# Minibinder design against an abortive infection protein-like C-terminal domain

The target was an abortive infection protein-like C-terminal domain-containing protein from Streptomycetaceae.

Target sequence: MSAATRNAFRSLATDLTIRIVAELWEDHGFAPIPPEELKYDDPGQRRTTFMLYAEGVDWGDPEHVRRALLVFEDFIRAYRDPDQQGTPKWLEDIGVRLERDGFLLDKSGRISWERAPVRLLDRDLSTLSDGSGIAVELERIRRDLTTDPHGAIGAAKQLIEATAKTALRELSIEIDKNAALPTLVSTVQKALKLDAGSAPDGPDGSKAVKKILSGSVNIAVGVAELRNQGFGSGHGQASAPSGLGVRHARLTVNAAVTWCELILDTLADPAAPWRKGQV

Starting binder: GEEERLEEELREAEGEYGNARWRSRAKERALRKEIRYLRRRLGDPEARVDLAAMQAELAAHLVAMPRVMARYREAIRRVRARLARARARR

A model of the two together, with the target as the first chain:
């Protein structure tokens, strides 16, 4: 994390109290360094207090950085005015600084690593009889998204396959172990009454919902097909051929996660239309 | 052109006003929260000293805040007047 970003949060401390600044850091397990070791010479007790804690952080250690991001979220939350709409320019500037450092600030004030998938399944998989196939692919995506975009795109396709197979197993529906991705997707959507041929009561039967579902699947399948065709392919390339980058991998992952979330939510929903034929 | 520069100056002046307003309200909330915390601890002599300091800081902030905000509002008015004149000469 850059000094510029840390200094921006130090500037927030000037509008708090020494006790509040210390509390924000200590809530996440940080302690101040001895004051005689501090090499910060700017006047201001609030800024000095911030620096006493910030200098104790190992900014090269991902676990320390993870906890420091929680401190920064709490600084933003302490500054937020619940009665005012909109985002002040200063908070937008913080978001830009975080983005330059490889982090993302969302509308709720949460800070995440950009290298983590933008939207992984944040759900309890223990309600499934065997969620291990889904968990494996989510971990591959988290590892590979920025370092191996081709691997992340492949893992996104595998995530759709794992989710479809898991859902069909929960429904006790047999399918050819060699079934192609379009067949897996159509089979699970038909079983959950999310396909175009179904007309369930309520929103799941909507033509608009079906268009959205088709769009998400088509994006994921289309990007996986682009990867399979090899972009920039040539006889002299020993490594993975492609003009596909992190932005294409993020698109594919977003589409895959969106589809998987709907499938798992529909599977778990006691009021979902597919359950009406069950005792 | 001049109109485009003045439009950018207006956005910057409005942004500075918004930042000042957010900071001013945050500081007031933090000082009032600290005063409430210290009032529950008046048995501690150090807390009594700290309470007096926080009350003085809050009072100074409340006295200064209208003047600070007025300066930002006046800066906005000045840029708006210049922009209106530039648009009238178009």
């Amino acid at each position: 994390m850059s000094a510029a970003t840390r200094n921006a949060f130090r500037s927030l401390a000037t509008d708090l109290t020494i006790r509040i600044v210390a509390e924000l850091w200590e809530d996440h397990g940080f302690a101040p360094i001895p004051p005689e070791e501090l090499k910060y010479d700017d006047p201001g007790q609030r800024r000095t207090t911030f620096m006493l804690y910030a200098e104790g952080v190992d900014w090269g250690d991902p676990e320390h950085v993870r906890r420091a991001l929680l401190v920064f979220e709490d600084f933003i939350r302490a500054y937020r005015d619940p009665d005012q709409q909109g985002t002040p320019k200063w908070l937008e500037d913080i978001g830009v600084r975080l983005e330059r450092d490889g982090f993302l600030l969302d509308k709720s004030g949460r800070i995440s690593w950009e290298r983590a998938p933008v939207r992984l399944l944040d759900r309890d998989l223990s309600t499934l009889s065997d969620g291990s196939g889904i968990a494996v692919e989510l971990e591959r995506i988290r590892r590979d998204l920025t370092t191996d975009p081709h691997g992340a795109i492949g893992a996104a396709k595998q995530l759709i396959e794992a989710t479809a197979k898991t859902a069909l197993r929960e429904l006790s529906i047999e399918i050819d172990k060699n079934a192609a991705l379009p067949t897996l997707v159509s089979t699970v959507q038909k079983a959950l009454k999310l396909d175009a041929g179904s007309a369930p009561d309520g929103p799941d039967g909507s033509k608009a919902v079906k268009k959205i579902l088709s769009g998400s699947v088509n994006i994921a399948v289309g990007v996986a097909e682009l990867r399979n065709q090899g972009f920039g392919s040539g006889h002299g390339q020993a490594s993975a051929p492609s003009g596909l980058g992190v932005r294409h991998a993020r698109l594919t992952v977003n589409a895959a996660v969106t589809w998987c979330e709907l499938i798992l939510d529909t599977l778990a929903d006691p009021a979902a239309p597919w359950r009406k034929g069950q005792v | 052109g001049e109109e485009e520069r003045l439009e950018e100056e207006l956005r910057e002046a409005e942004g500075e006003y918004g930042n000042a307003r957010w900071r001013s309200r945050a500081k007031e909330r933090a000082l009032r929260k600290e005063i409430r915390y210290l009032r529950r601890r008046l048995g501690d002599p150090e807390a009594r000293v700290d309470l007096a300091a926080m009350q003085a800081e809050l009072a100074a902030h409340l006295v200064a805040m209208p003047r600070v905000m007025a300066r930002y509002r006046e800066a906005i008015r000045r840029v708006r007047a210049r922009l209106a004149r530039a648009r009238a000469r178009r």

All structures and outcomes here were computed, not measured by experiment.

## 1. G15Y/N19F/A30L

In the G15Y/N19F/A30L variant, the binder's predicted hold on the target was far weaker. On the binder's first helix, N19 had hydrogen-bonded to the backbone of target W90, G15 had grazed target K89, and A30 had rested against target L16. Phenylalanine cannot make that hydrogen bond, and all three replacements added bulk, which may have crowded the interface. No reliable complex emerged, and the starting design stayed the baseline.

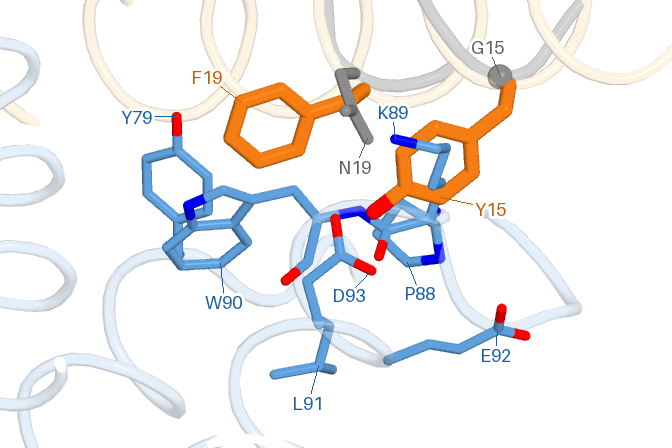
N19F and G15Y overlaid on the earlier pose near target K89 and W90, with old side chains gray, new ones orange and target residues blue. Only one of the repeated predictions is pictured each time, with dashes for its possible hydrogen bonds; the description keeps to bonds found in a majority of the models.

## 2. E12Y/W22L/A26R/R29W

The model said E12Y/W22L/A26R/R29W greatly weakened the interface, leaving the binder's placement uncertain. Binder E12 had formed a salt bridge with target K89, W22 and A26 had both touched target Y79, and R29 had hydrogen-bonded to the backbone of target Y79 and R80. Losing those polar contacts or forcing arginine into an alanine's space could each have hurt. The changes were dropped.

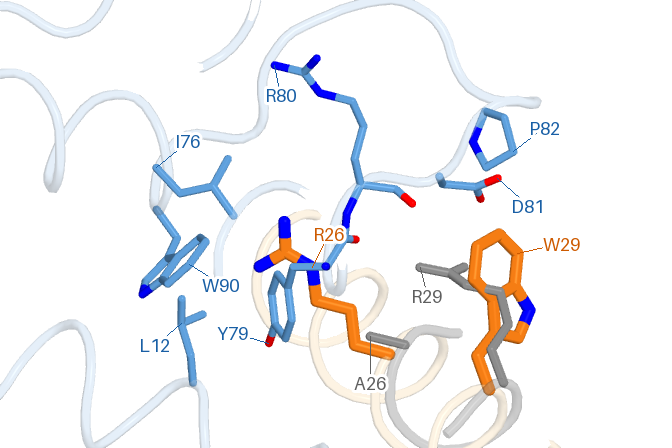
R29W and A26R overlaid on the earlier pose near target Y79, R80 and D81.

## 3. E12D/R21K/R23K

Following E12D/R21K/R23K, the complex showed impaired predicted binding, so the baseline stood. Every change preserved charge, yet contacts disappeared. The shorter binder D12 lost the salt bridge to target K89, and K21 lost a glancing contact with target Q84. Binder K23 kept the salt bridge to target D15 but not the hydrogen bonds to target T14 and Y79. Reach and hydrogen-bonding geometry apparently mattered alongside charge.

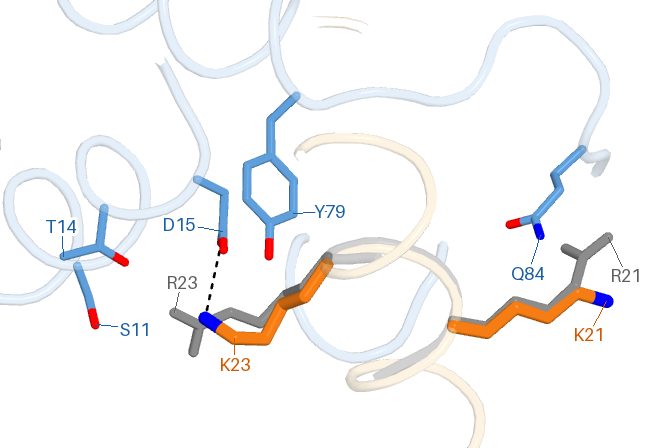
R23K and R21K with target T14, D15, Y79 and Q84.

## 4. A13L/N19D/K27R

For A13L/N19D/K27R, the prediction was improved binding, and this became the baseline. Binder D19 hydrogen-bonded to the backbone of both target K89 and W90, where asparagine had bonded only to W90. A carboxylate is well suited to accepting bonds from neighboring backbone NH groups.

Binder K27 had simply leaned on target D15. R27 added a salt bridge to it and a hydrogen bond to the backbone of target T14, despite lying near the like-charged target R46. Binder R29 also gained a bond to the backbone of target A78, while L13 made no lasting contact. The new polar contacts plausibly explained the gain, though no change was tested alone.

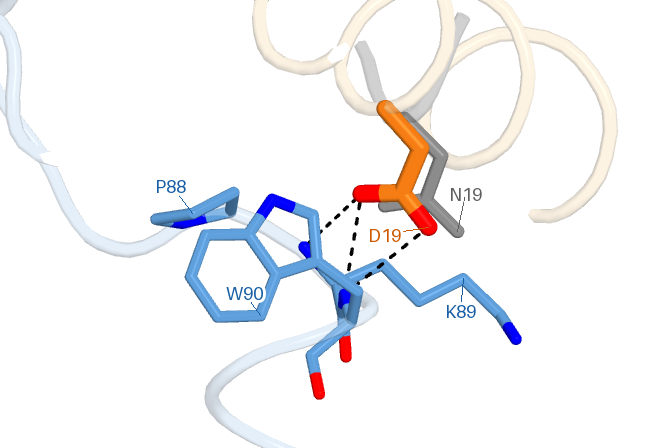
N19D beside target P88, K89 and W90.

## 5. W22R/R25H/R29K/L31M

Once W22R/R25H/R29K/L31M was made, the binder was expected to grip far more loosely, and the model could not place it with confidence. Binder W22 had covered a patch including target Y79, P88 and W90, while L31 was peripheral. Binder R25 and R29 had both paired with target D81, and R29 had bonded to the backbone of target A78, Y79 and R80. Histidine is shorter and mostly neutral, and lysine offers fewer hydrogen-bonding directions, so this network probably suffered. The baseline was retained.

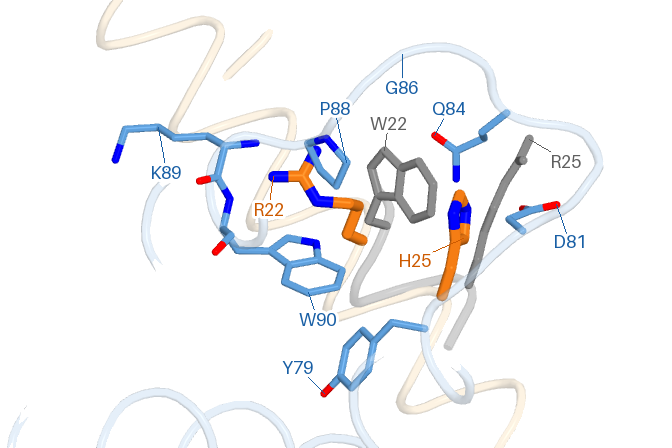
W22R and R25H overlaid on the earlier pose near target Y79, D81, P88 and W90.

## 6. E16S/W22N/A26V/A30S

In the E16S/W22N/A26V/A30S variant, the modelled hold was stronger, making it the new baseline. Binder N22 traded tryptophan's broad packing for a hydrogen bond to the backbone of target Y79, so the large ring was dispensable in this combination. Binder V26 touched target D15 as well as Y79. S30 kept alanine's contact with target L16 and added a bond to the backbone of target D15, while S16 only brushed target K89.

The binder's arginines also rearranged: R25 took over the backbone bonds to target Y79 and R80 from R29. Modest side chains may have let the helix settle against exposed backbone, but the credit belonged to the set.

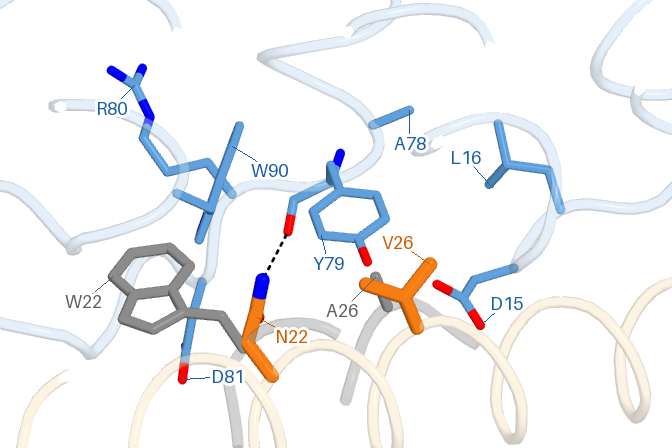
W22N and A26V with target D15, Y79, R80 and W90.

## 7. R25L/R29Y/Y37F

The model predicted that R25L/R29Y/Y37F severely weakened the interface, and it gave no dependable pose. Leucine could replace neither binder R25's backbone bonds nor its salt bridge to target D81. Binder R29 had bonded to the backbone of target A78, and Y37 to target R19, presumably through the hydroxyl that phenylalanine lacks. Stripping so much polar chemistry was the likely cost, and the variant was set aside.

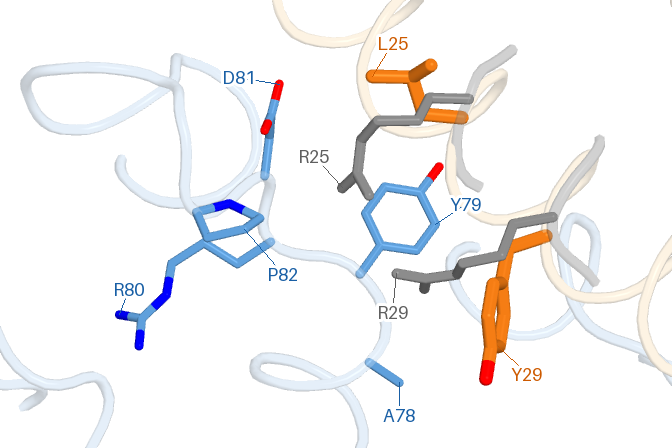
R25L and R29Y overlaid on the earlier pose along target A78 to P82.

## 8. D19Q/R23L/E57T

Following D19Q/R23L/E57T, predicted binding was badly impaired, and the baseline stayed. Glutamine, longer and neutral, may have fitted poorly where binder D19 met the backbone of target K89 and W90. R23L removed a positive charge beside target D15, and E57T removed the second helix's salt bridge partner for target R46. With the resulting structure uncertain, these effects could not be separated.

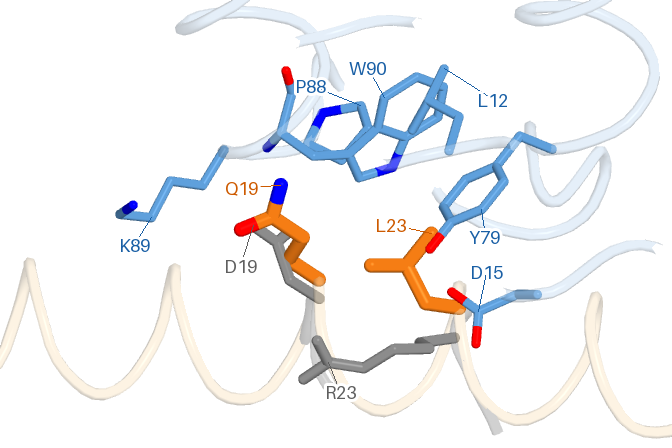
D19Q and R23L overlaid on the earlier pose near target D15, K89 and W90.

## 9. S16T/R25I/L38M

The computed call for S16T/R25I/L38M was much weaker binding, with no convincing docking, so it was discarded. Binder S16 and L38 had only skimmed target K89 and R19, respectively, and their replacements were conservative. That made R25I the main suspect, since isoleucine offers neither a charge for target D81 nor side-chain donors for the backbone of target Y79 and R80.

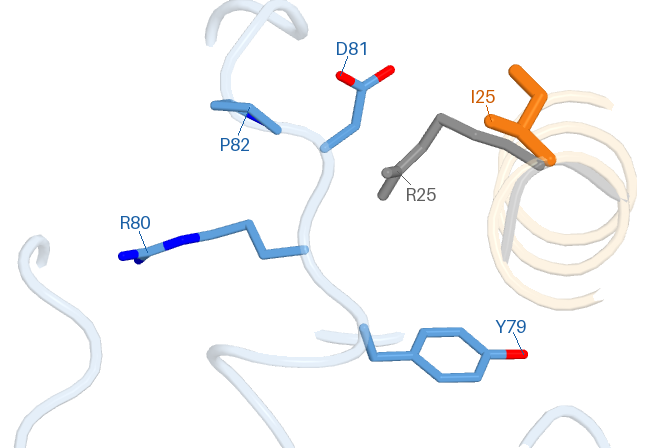
R25I overlaid on the earlier pose near target Y79, R80, D81 and P82.

## 10. N22Y/R23K/E34I

With N22Y/R23K/E34I in place, the expected grip was far looser and the binding mode unresolved. Binder E34 had lain against target T17 and formed a salt bridge with target R19, which isoleucine cannot do. N22Y replaced the small amide bonded to the backbone of target Y79, and R23K altered the contact with target D15. Lysine at binder position 23 had still allowed a defined complex in variant 3, so the other changes may have mattered more. None was kept.

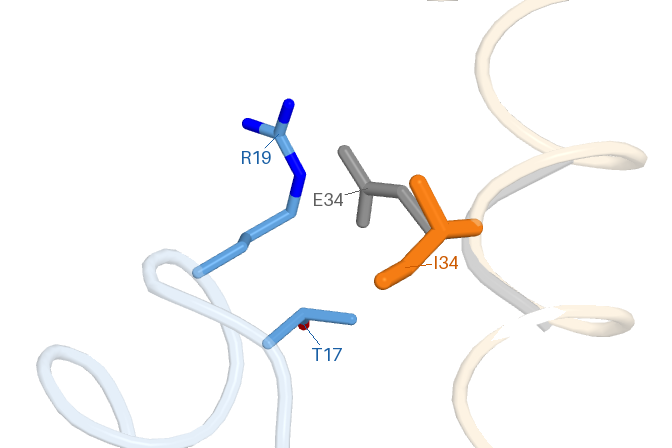
E34I overlaid on the earlier pose beside target T17 and R19.

## 11. S30N/K33R/E34K/L38F

In the S30N/K33R/E34K/L38F variant, the predicted hold was much weaker, and the baseline remained. E34K put a positive charge where the binder had paired with target R19, probably turning attraction into repulsion. Asparagine may also have been too large for binder S30's spot against target D15 and L16. Binder K33 and L38 had made only marginal contacts. No trustworthy structure was available to check these ideas.

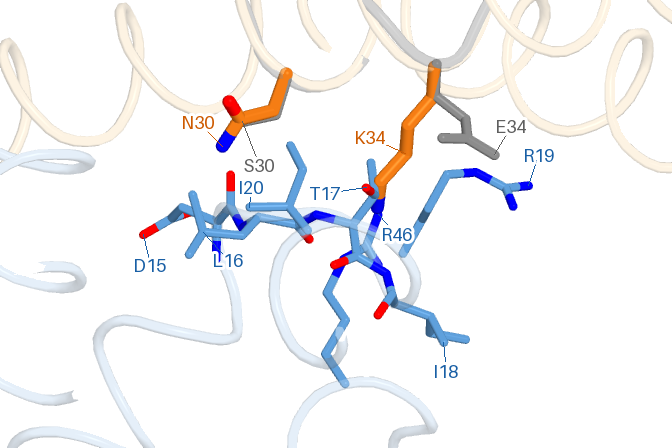
E34K and S30N overlaid on the earlier pose near target D15, L16, T17 and R19.

## 12. G15D/R23K/R25H/Y37K

According to the model, G15D/R23K/R25H/Y37K sharply weakened the interface and left no well-defined complex. The binder again lost R25's guanidinium group at the target's Y79–D81 stretch and R23's beside target D15. Y37K swapped a hydrogen-bond partner of target R19 for a like charge, while G15D added a side chain near target K89. Any of these could have contributed, and all were dropped.

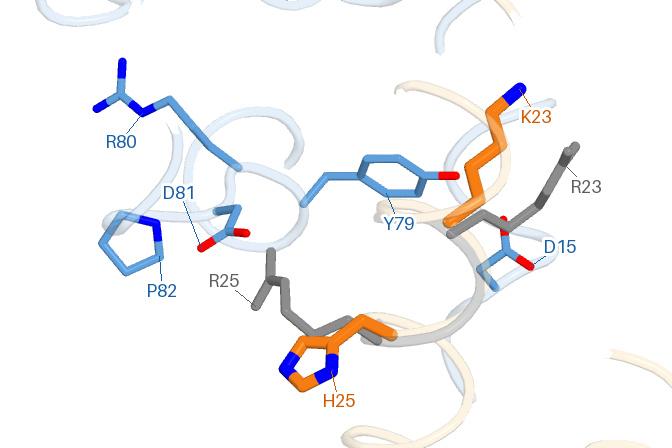
R25H and R23K overlaid on the earlier pose near target D15, Y79 and D81.

## 13. K33E/R40A/D50N

Following K33E/R40A/D50N, the complex showed improved predicted binding, and the variant became the baseline. The contacts did little to explain this. Binder E33 lightly touched target R19 and I20, where lysine had grazed only I20, and positions 40 and 50 had no persistent contact before or after. Binder E34 gained a hydrogen bond to target T17, while Y37 lost its bond to target R19. A less positive surface near that arginine may have helped.

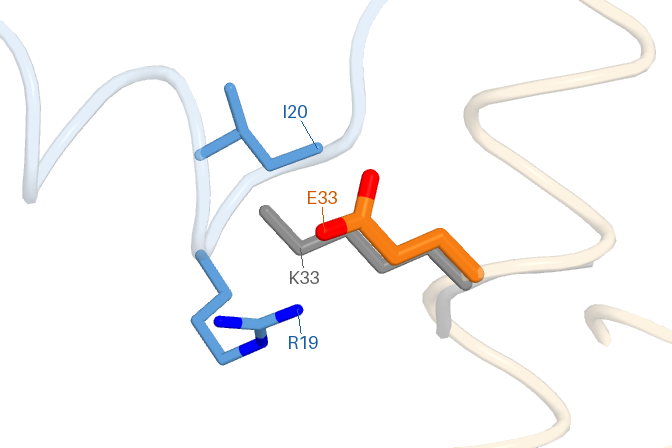
K33E beside target R19 and I20.

## 14. E33K/M54V/E57K

For E33K/M54V/E57K, the prediction was far weaker binding, so the baseline was kept. Binder K33 packed against target I20 and gained a salt bridge to target E23. On the second helix, however, K57 lost the salt bridge to target R46, and V54 lost a faint contact with it. Binder R27 also gave up its bonds to target T14 and D15, bonding to the backbone of target L16 instead, and E34 lost its hydrogen bond to target T17. Charge reversal near target R46 may have shifted the interface, although this was not isolated.

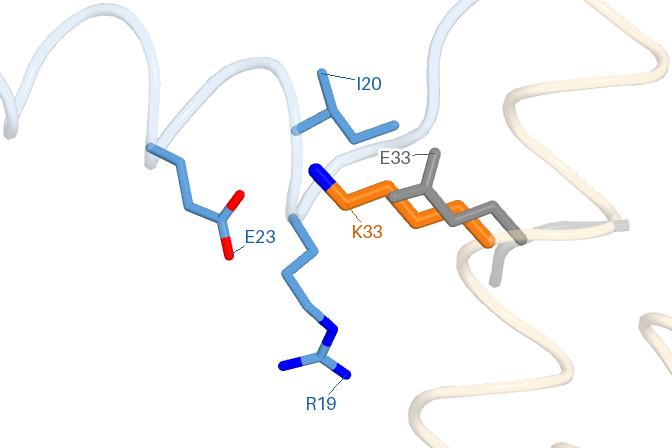
E33K with target R19, I20 and E23.

## The best design and what the target wants

Variant 13 was best overall, with a confidently modelled interface and far better predicted binding than the start. It carried A13L/E16S/N19D/W22N/A26V/K27R/A30S/K33E/R40A/D50N.

Final binder: GEEERLEEELRELEGSYGDARNRSRVRERSLREEIRYLRARLGDPEARVNLAAMQAELAAHLVAMPRVMARYREAIRRVRARLARARARR

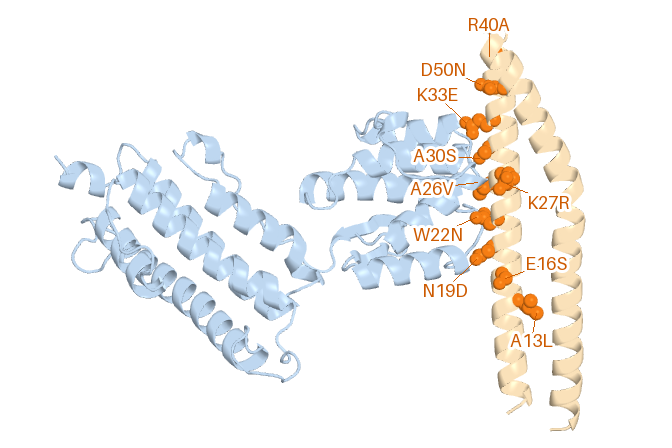
The final complex, with the target pale blue, the binder pale orange and side chains that differ from the start as orange spheres.

The predictions favored a largely polar helix that bonded to the target's backbone and matched its charges. That meant binder D19 at target K89 and W90, with N22, R25 and R29 along target A78–D81. Binder R23 and R27 paired with target D15, while compact V26 and S30 fitted against target D15, L16 and Y79. Binder E34 and Y37 met target R19, and E57 paired with target R46.

The predictions disfavored replacing the contacting arginines, even with lysine, and every variant that altered binder R25 fared far worse. They also argued against bulky side chains at binder positions 19, 26 and 30, and positive charges at 34, 37 and 57. Because changes always came in groups, these preferences were inferences rather than single-residue tests.